Antibody substitutions at a tryptophan-bearing strand of a Pseudonocardia acyltransferase

A tryptophan sits on a short strand of this target, with a leucine, a valine and a glutamine in the loop that follows and several acidic side chains nearby. The target is a sequence, possibly a single domain, from the dihydrolipoamide acyltransferase component of the branched-chain alpha-keto acid dehydrogenase complex of Pseudonocardia. The binder is an antibody Fv. None of these designs has been made or assayed, and every structure and binding effect is a computed prediction.

Target sequence: MSTDIVMPQLGLTMETGILTGWLVQEGATVAQDDPVAEISTDKVEHELVAPADGVITILRPADDEAELPVGTVLARLN

Starting Fv: VH: EVQLQQSGAELVKPGASVKISCKASGYTFTDYYMNWVKQSRGKSLEWIGYINPGDGKTNYNQRFKGKATLTVDKSSSTAYIQLNSLTSEDSAVYYCARTYWDTVIGMDYWGQGTSVTVSS VL: DIVMTQTTSSLSASLGDRVTISCRASQDVRKRLNWYQQKPDGTVKLLLYYARISFSGVPSRFSGSGSGTDYSLTISNLEPEDIATYYCQQSSKTPYTFGGGTKLEIK

Folding the sequences together gives this model.
Amino acid sequence: MSTDIVMPQLGLTMETGILTGWLVQEGATVAQDDPVAEISTDKVEHELVAPADGVITILRPADDEAELPVGTVLARLN
Amino acid sequence: EVQLQQSGAELVKPGASVKISCKASGYTFTDYYMNWVKQSRGKSLEWIGYINPGDGKTNYNQRFKGKATLTVDKSSSTAYIQLNSLTSEDSAVYYCARTYWDTVIGMDYWGQGTSVTVSS
Amino acid sequence: DIVMTQTTSSLSASLGDRVTISCRASQDVRKRLNWYQQKPDGTVKLLLYYARISFSGVPSRFSGSGSGTDYSLTISNLEPEDIATYYCQQSSKTPYTFGGGTKLEIK
Repeated sequence: MSTDIVMPQLGLTMETGILTGWLVQEGATVAQDDPVAEISTDKVEHELVAPADGVITILRPADDEAELPVGTVLARLN
Repeated sequence: EVQLQQSGAELVKPGASVKISCKASGYTFTDYYMNWVKQSRGKSLEWIGYINPGDGKTNYNQRFKGKATLTVDKSSSTAYIQLNSLTSEDSAVYYCARTYWDTVIGMDYWGQGTSVTVSS
Repeated sequence: DIVMTQTTSSLSASLGDRVTISCRASQDVRKRLNWYQQKPDGTVKLLLYYARISFSGVPSRFSGSGSGTDYSLTISNLEPEDIATYYCQQSSKTPYTFGGGTKLEIK
């Protein structure tokens, strides 16, 4: 059973966000609500948290210059 | 368990060189940058630089270019720092410490430190 | 280079006390701010990263806060093993830089 961690929609007009940093390393065991990534929209940083318990598989690197559409899969929990 | 085991203390004369080792175990050596940090007696910590063990690429603090050379041996999971043309200002404890290359986590595990004393 | 300033170089407190150690950066470090503990024997451990996230195995009495240029470490319910020097360090921009350290003594 796996759960995707995606770029969330943080506002009604948000279309993209930036993944600015990972707060955990590949293969970390996380609990629900643990902070896992820093994301940015309109130059304001937000913490992305784990939606469930699991072991994280990181699917893309952080990149301050890459805008990612809402819904982009960033990691997977298994 | 993650361990960084450094080589023993060095007592050397001015003008000499020294090479300090940092043997890593308990993790995948090429997944982490290896950092080196200097601490002079009674002073704060200074970052010297890091090396990517996967490709050998380095990033140096400008203050240590020409003084320090960072290398790795992947087959033995060992990082090295060589310090050249030693003076009394190089007397310090030198630490290795790892960082994951793609996170904001700091230097999560440190070696025990290696004391270098430069005496006339 | 980003200058990290810990204005208190040493402090003395009693067992069970709560202490706060300040750290100021010369520019915004975007919470890329780490706290390290160095014991008297020289061993160094990561306590907190991203200004406030506890590293594995760190007791909950260690907490961090701050953003931008102003950060702090709070140690609650001081224990004898907390005798150490505490360093902040920024990892926002190379060269990475450390504060001058705050030596904690327990009377």

Numbering runs sequentially along each chain and follows no antibody scheme. In the starting model, heavy-chain CDR-H3 lies along target residues Trp22 to Gln25. Heavy-chain Val104 makes a backbone-to-backbone hydrogen bond with Trp22, with its neighbors Thr103 and Ile105 packed on either side. The light chain covers target Leu23 and faces the acidic residues, pairing its Arg30, Arg32 and Arg52 with target Asp64, Glu38 and Glu47, respectively. Each variant is compared with the parent, meaning the best design up to that point.

Heavy-chain Arg98Trp is predicted to bind far more weakly than the starting design. The arginine, at the base of CDR-H3, only grazes target Gln25, yet with tryptophan there the model finds no reliable placement for the antibody. So small a contact hardly explains the loss. An arginine at this position commonly braces the loop, and a bulky ring may disturb that support.

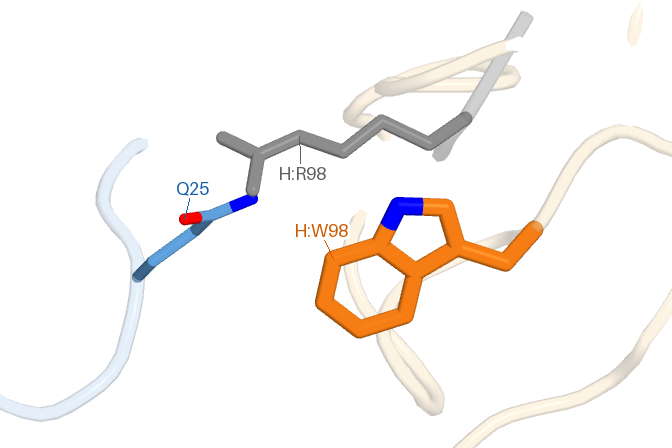
Heavy-chain Arg98Trp near target Gln25, with the old side chain in gray, the new one in orange and target residues in blue. In every panel, a dashed line is a polar contact in that particular model; a bond that most other predictions lack is treated as absent in the text.

With light-chain Ile53Leu, predicted affinity is higher. This CDR-L2 residue rests against target Leu23 both before and after the substitution, so the contact stays hydrophobic and only its shape changes. Leucine branches one carbon farther from the backbone than isoleucine, which may let it fit the target leucine more comfortably. This variant becomes the parent.

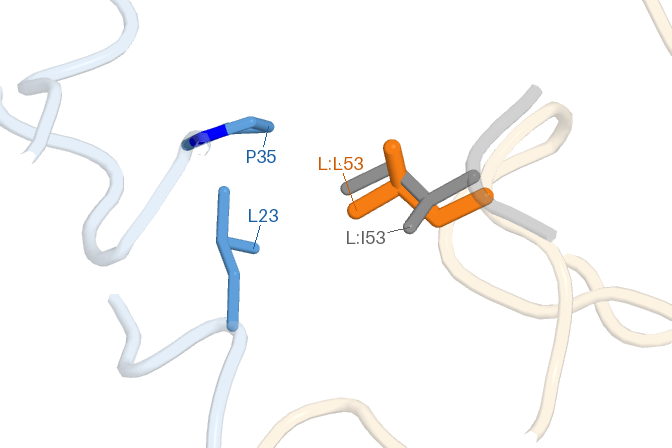
Light-chain Ile53Leu with target Leu23 and Pro35.

Next door, light-chain Ser54Leu leaves predicted affinity essentially unchanged. Neither serine nor leucine keeps a lasting contact with the target, so the added hydrophobic surface apparently has nothing to bury against. The parent keeps its serine.

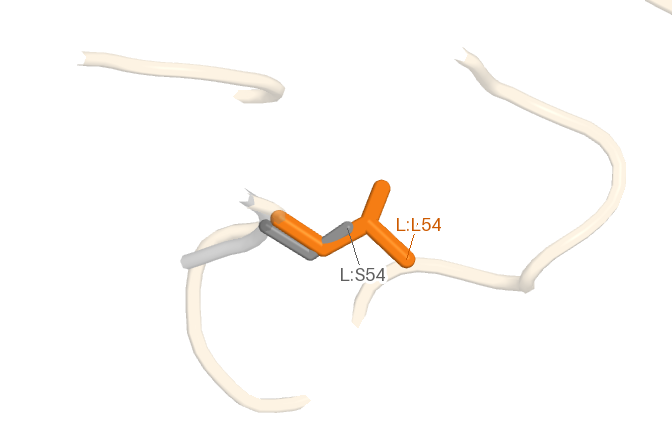
Light-chain Ser54Leu, with no target residue near enough to be drawn.

Light-chain Tyr49Phe is predicted to bind about as tightly as the parent. The hydroxyl of this framework tyrosine forms a hydrogen bond with the backbone of target Leu23, whereas phenylalanine merely brushes that residue. The bond seems to be worth little on balance, as is often the case when water can serve both partners equally well. The substitution is not adopted at this step.

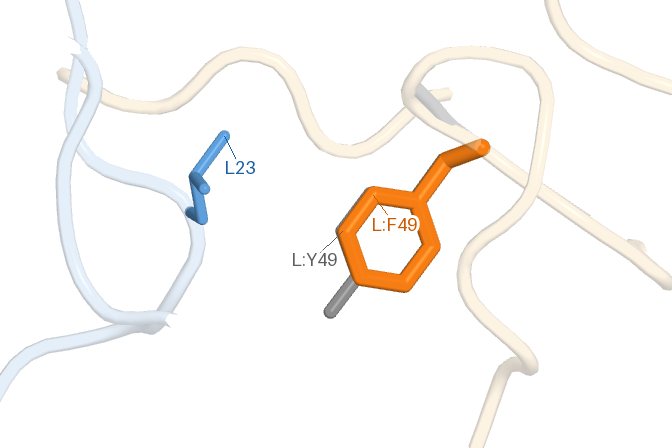
Light-chain Tyr49Phe beside target Leu23.

Heavy-chain Asp102Met makes no appreciable difference to predicted affinity. In the parent, this CDR-H3 aspartate lies against target Pro61 and hydrogen-bonds to the backbone of Ala62. Methionine gives up that bond, keeps the Pro61 contact and reaches target Ile58. A polar interaction appears to be traded for a hydrophobic one of similar value, and aspartate stays.

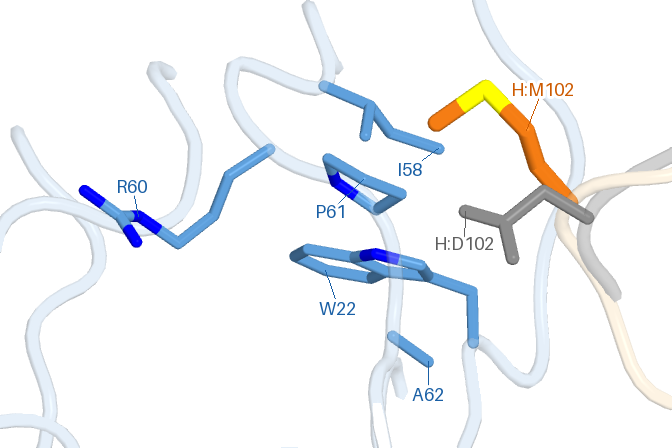
Heavy-chain Asp102Met among target Trp22, Ile58, Arg60, Pro61 and Ala62.

For heavy-chain Trp101Tyr, predicted affinity is about the same as the parent's. The tryptophan makes only a glancing contact with target Pro61, and the tyrosine has no persistent partner. The neighboring heavy-chain Asp102 also loses its hydrogen bond to target Ala62. Neither the large ring nor that bond seems to contribute much, and the parent is retained.

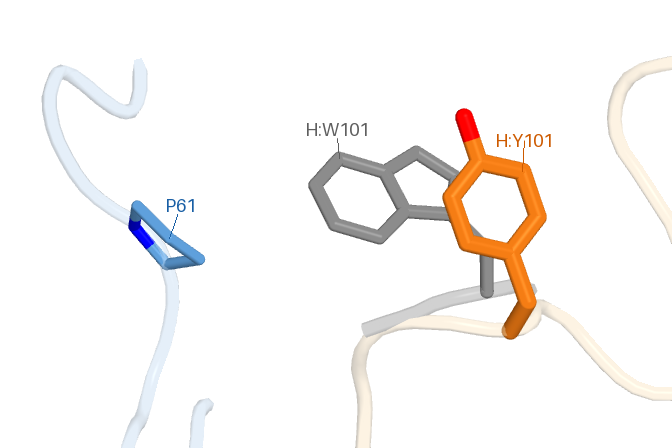
Heavy-chain Trp101Tyr near target Pro61.

Heavy-chain Ile105Pro lowers predicted affinity sharply. The isoleucine packs against target Val24 and Gln25, while the proline variant yields no dependable model of the complex. Proline shortens the hydrophobic side chain, removes an amide hydrogen and restricts the backbone immediately after heavy-chain Val104. It plausibly distorts the stretch of CDR-H3 that pairs with target Trp22.

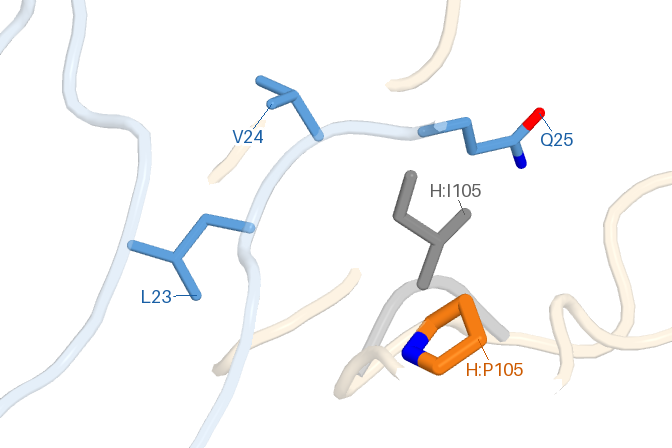
Heavy-chain Ile105Pro with target Leu23, Val24 and Gln25.

Heavy-chain Tyr100Asp is predicted to bind neither more tightly nor more weakly to any clear degree. The tyrosine of CDR-H3 lies across target Gln25 and Glu26, and the aspartate hardly reaches Gln25. Elsewhere, heavy-chain Tyr32 loses its hydrogen bond to Gln25, and light-chain Arg30 gains a salt bridge with target Glu45. These changes may offset one another, or the ring may simply add little. The parent is unchanged.

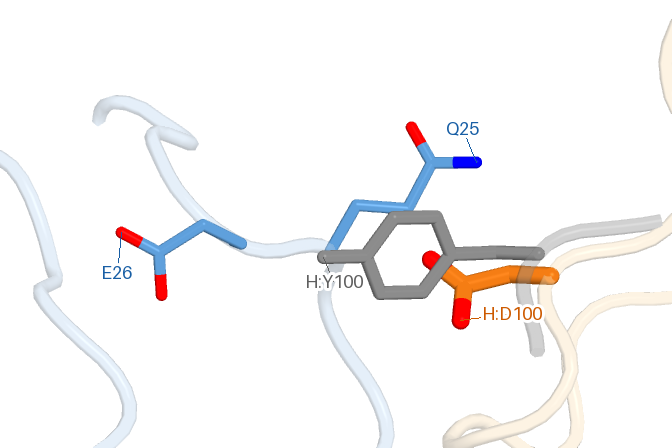
Heavy-chain Tyr100Asp with target Gln25 and Glu26.

Predicted affinity is much lower with light-chain Arg32Ser. This CDR-L1 arginine does two jobs in the parent, forming a salt bridge with target Glu38 and a hydrogen bond to the backbone of Thr20. Serine is uncharged and presumably too short for either, and the variant cannot be placed on the target with confidence. The arginine looks like an anchor for the light chain.

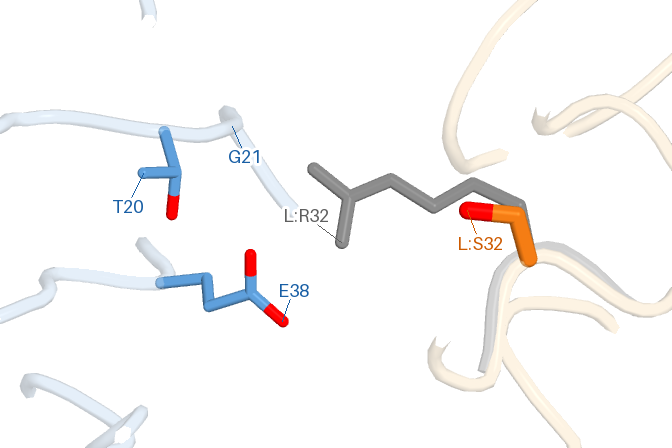
Light-chain Arg32Ser, laid onto the parent's pose, with target Thr20, Gly21 and Glu38.

The combination of heavy-chain Thr99Ser + heavy-chain Tyr100Ser + light-chain Tyr49Phe is predicted to bind more tightly. Position 99 has no steady contact with the target as either threonine or serine. Ser100 gives up the tyrosine's packing on target Gln25 and Glu26 for a faint contact with Gln25, and Phe49 again drops the hydrogen bond to the Leu23 backbone. Heavy-chain Val104 also stops packing on target Leu23.

These lost contacts do not explain the gain, though smaller side chains might let CDR-H3 settle more easily. Tyr49Phe was neutral alone, but neither serine is tried separately, so no single substitution can take the credit. All three are carried into the new parent.

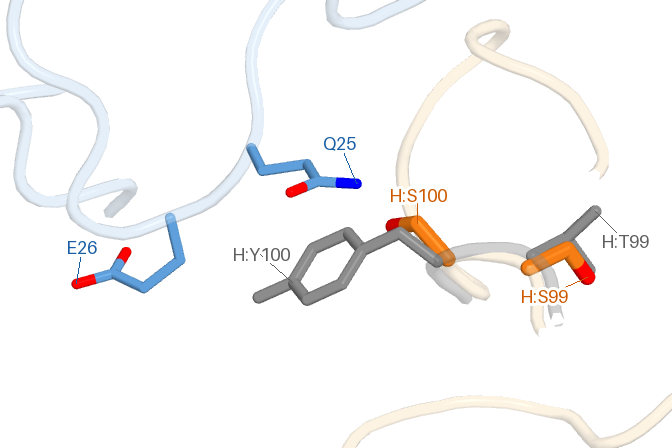
Heavy-chain Tyr100Ser and Thr99Ser with target Gln25 and Glu26.

On this parent, heavy-chain Ile105Pro is again predicted to bind far more weakly. Here the isoleucine contacts target Leu23, Val24 and Gln25, and once more the proline variant has no trustworthy bound arrangement. The same result in two backgrounds strengthens the inference that proline is incompatible with this part of the loop.

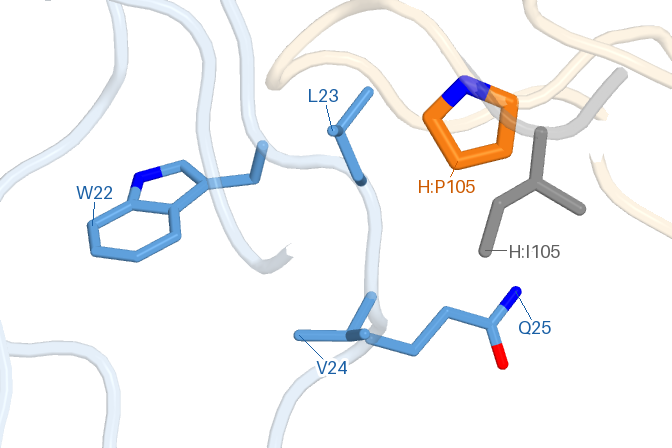
Heavy-chain Ile105Pro alongside target Trp22, Leu23, Val24 and Gln25.

Heavy-chain Asp102Asn + light-chain Phe49Tyr + light-chain Leu53Ile brings a large fall in predicted affinity. In the parent, Asp102 lightly touches target Trp22, Ile58, Pro61 and Ala62, Phe49 skims Leu23, and Leu53 packs against Leu23 and Pro35. The variant gives no convincing complex in which to compare these contacts. Reversing the favorable Ile53Leu probably costs something, but both light-chain residues were present in the starting design, and position 102 accepted methionine earlier. The cause cannot be assigned to one substitution, and none is kept.

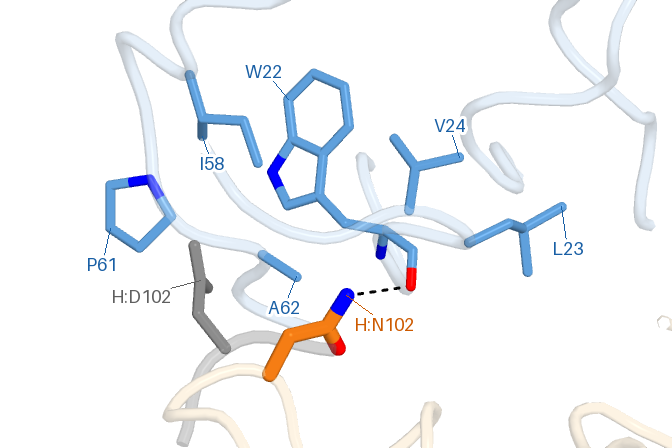
Heavy-chain Asp102Asn with target Trp22, Leu23, Val24, Ile58, Pro61 and Ala62.

Heavy-chain Ser100Leu is predicted to bind much more weakly than the parent. Leucine packs against target Gln25, which serine only grazes, and heavy-chain Val104 regains its contact with target Leu23. At the same time, heavy-chain Tyr32 and Thr103 both lose their packing on Gln25. The leucine may displace better partners from the glutamine while offering it no hydrogen bond. Bulk alone is an unlikely explanation, since tyrosine occupied this position in earlier parents. Serine stays.

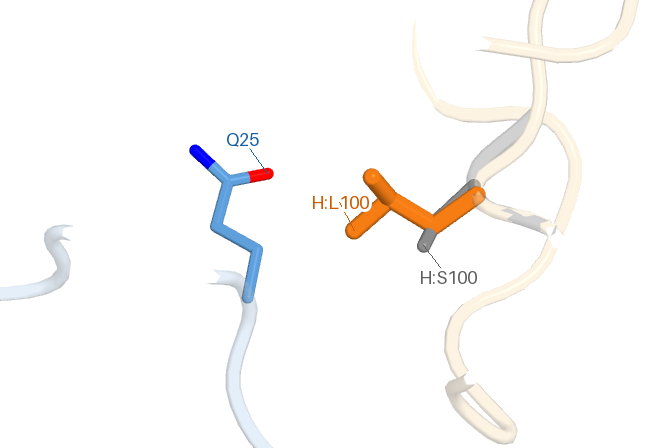
Heavy-chain Ser100Leu next to target Gln25.

With heavy-chain Tyr32Lys, predicted affinity is lower. The CDR-H1 tyrosine both hydrogen-bonds to target Gln25 and packs against it. Lysine preserves a hydrogen bond but loses the packing, which suggests that the flat ring supplies something a flexible chain does not. The tyrosine is retained.

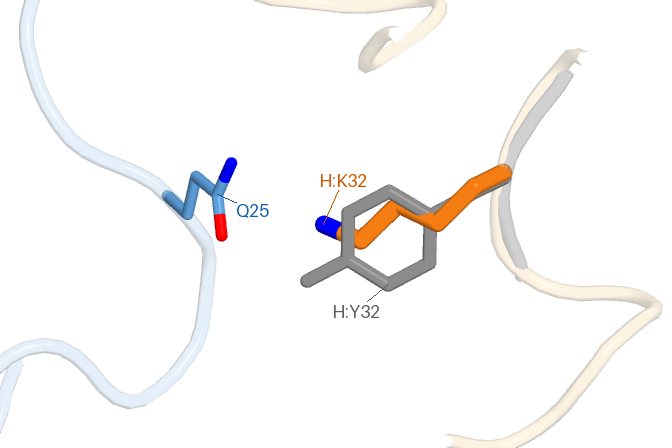
Heavy-chain Tyr32Lys with target Gln25.

At the same position, heavy-chain Tyr32Glu is predicted to bind far more weakly. The tyrosine's hydrogen bond and packing with target Gln25 give way to a model with no well-defined binding position. Like lysine, glutamate lacks the ring, and it also brings negative charge toward an acidic target. That may be why it fares worse than lysine.

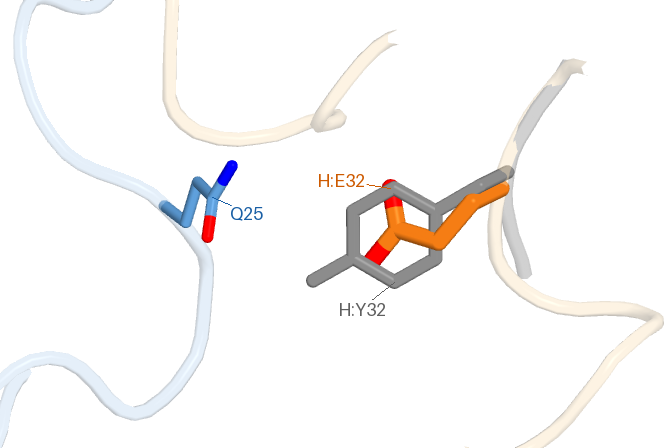
Heavy-chain Tyr32Glu, superimposed on the parent's pose, with target Gln25.

Heavy-chain Trp101Lys raises predicted affinity by a large margin. Neither the tryptophan in this parent nor the lysine holds a steady contact with the target. Heavy-chain Tyr32 even loses its hydrogen bond to target Gln25, and heavy-chain Ile105 its packing on target Leu23, so direct contacts do not account for the result. Since tyrosine at this position changed little, the benefit may come from positive charge near an acidic target, or from replacing an unused aromatic ring with a side chain suited to solvent. This variant becomes the parent.

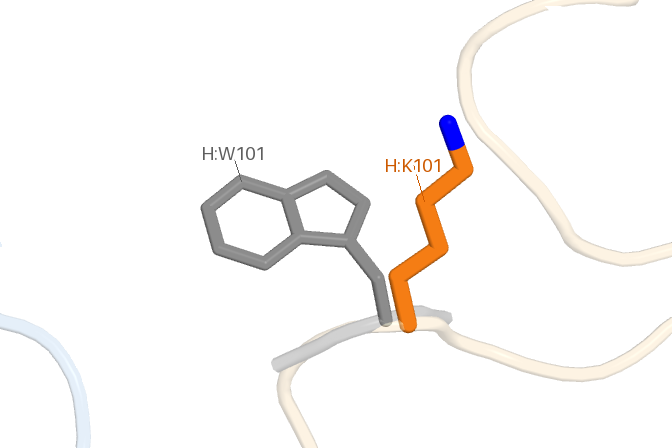
Heavy-chain Trp101Lys, with no target residue within drawing range.

Heavy-chain Asp108Val gives a far lower predicted affinity. The aspartate has no lasting contact with the target, yet the valine variant has no reliably modelled complex, so the interface offers no explanation. In many antibodies this aspartate forms a salt bridge across the base of CDR-H3 with the arginine corresponding to heavy-chain Arg98. Losing such a brace would fit the results at both positions. It also shows that removing a negative charge is no general recipe here.

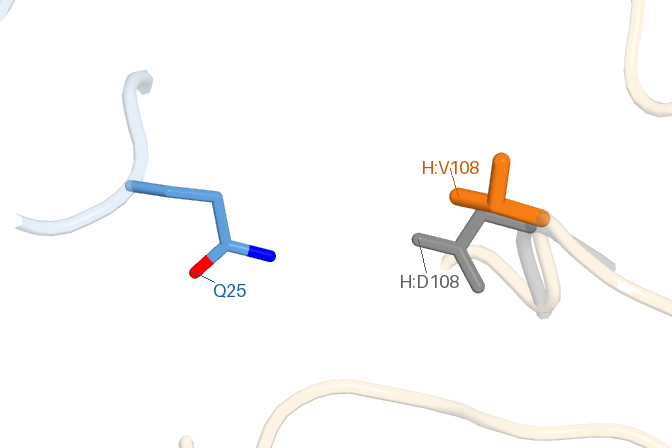
Heavy-chain Asp108Val, overlaid on the parent's pose, with target Gln25.

Light-chain Arg32Lys is predicted to bind much more weakly. The arginine's salt bridge with target Glu38 dwindles to a marginal contact, and the hydrogen bond to the Thr20 backbone disappears. Light-chain Tyr50 also loses its packing on target Glu47. Together with the serine result, this suggests that charge is not enough, and that the site needs arginine's reach and its several hydrogen-bond donors to engage both partners at once. The arginine stays.

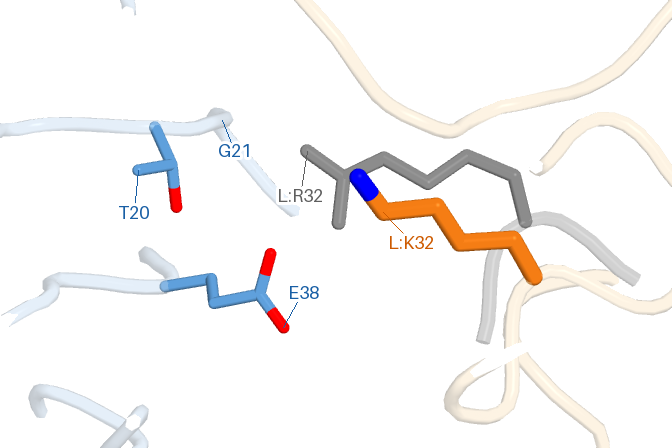
Light-chain Arg32Lys with target Thr20, Gly21 and Glu38.

The best design overall carries heavy-chain Thr99Ser + Tyr100Ser + Trp101Lys and light-chain Tyr49Phe + Ile53Leu. It is predicted to bind far more tightly than the starting design, and its interface is modelled with confidence. In that model, heavy-chain Ser100 hydrogen-bonds to target Gln25, and light-chain Arg30 forms salt bridges with both Glu45 and Asp64 of the target.

Best Fv: VH: EVQLQQSGAELVKPGASVKISCKASGYTFTDYYMNWVKQSRGKSLEWIGYINPGDGKTNYNQRFKGKATLTVDKSSSTAYIQLNSLTSEDSAVYYCARSSKDTVIGMDYWGQGTSVTVSS VL: DIVMTQTTSSLSASLGDRVTISCRASQDVRKRLNWYQQKPDGTVKLLLFYARLSFSGVPSRFSGSGSGTDYSLTISNLEPEDIATYYCQQSSKTPYTFGGGTKLEIK

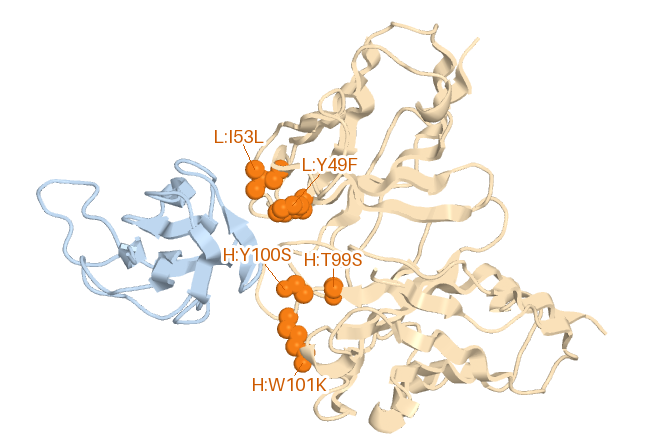
The final complex, with the target in pale blue, the binder in pale orange and the side chains that differ from the start as orange spheres.

The predictions favor a binder that meets this target's acidic residues with arginines. The clearest case is light-chain Arg32, which spans target Glu38 and the Thr20 backbone and for which neither lysine nor serine will do. Light-chain Arg30 and Arg52 pair with Glu45, Asp64 and Glu47, although neither was varied. Target Leu23 is best covered by hydrophobic side chains, with leucine preferred to isoleucine at light-chain 53, and with light-chain Tyr50 packing there while it hydrogen-bonds to Glu38. The hydroxyl at light-chain 49 is dispensable.

On the heavy chain, the models favor keeping Thr103 against target Trp22 and Gln25, and the Val104 backbone paired with Trp22. Around Gln25 they favor tyrosine at heavy-chain 32 and a small polar serine at 100, adopted together with Ser99. Lysine is preferred to an aromatic ring at heavy-chain 101, even without a direct contact. The heavy-chain changes they disfavor are proline at 105, leucine at 100, lysine or especially glutamate at 32, and hydrophobic replacements for Arg98 or Asp108, which scarcely meet the target but probably hold CDR-H3 in shape.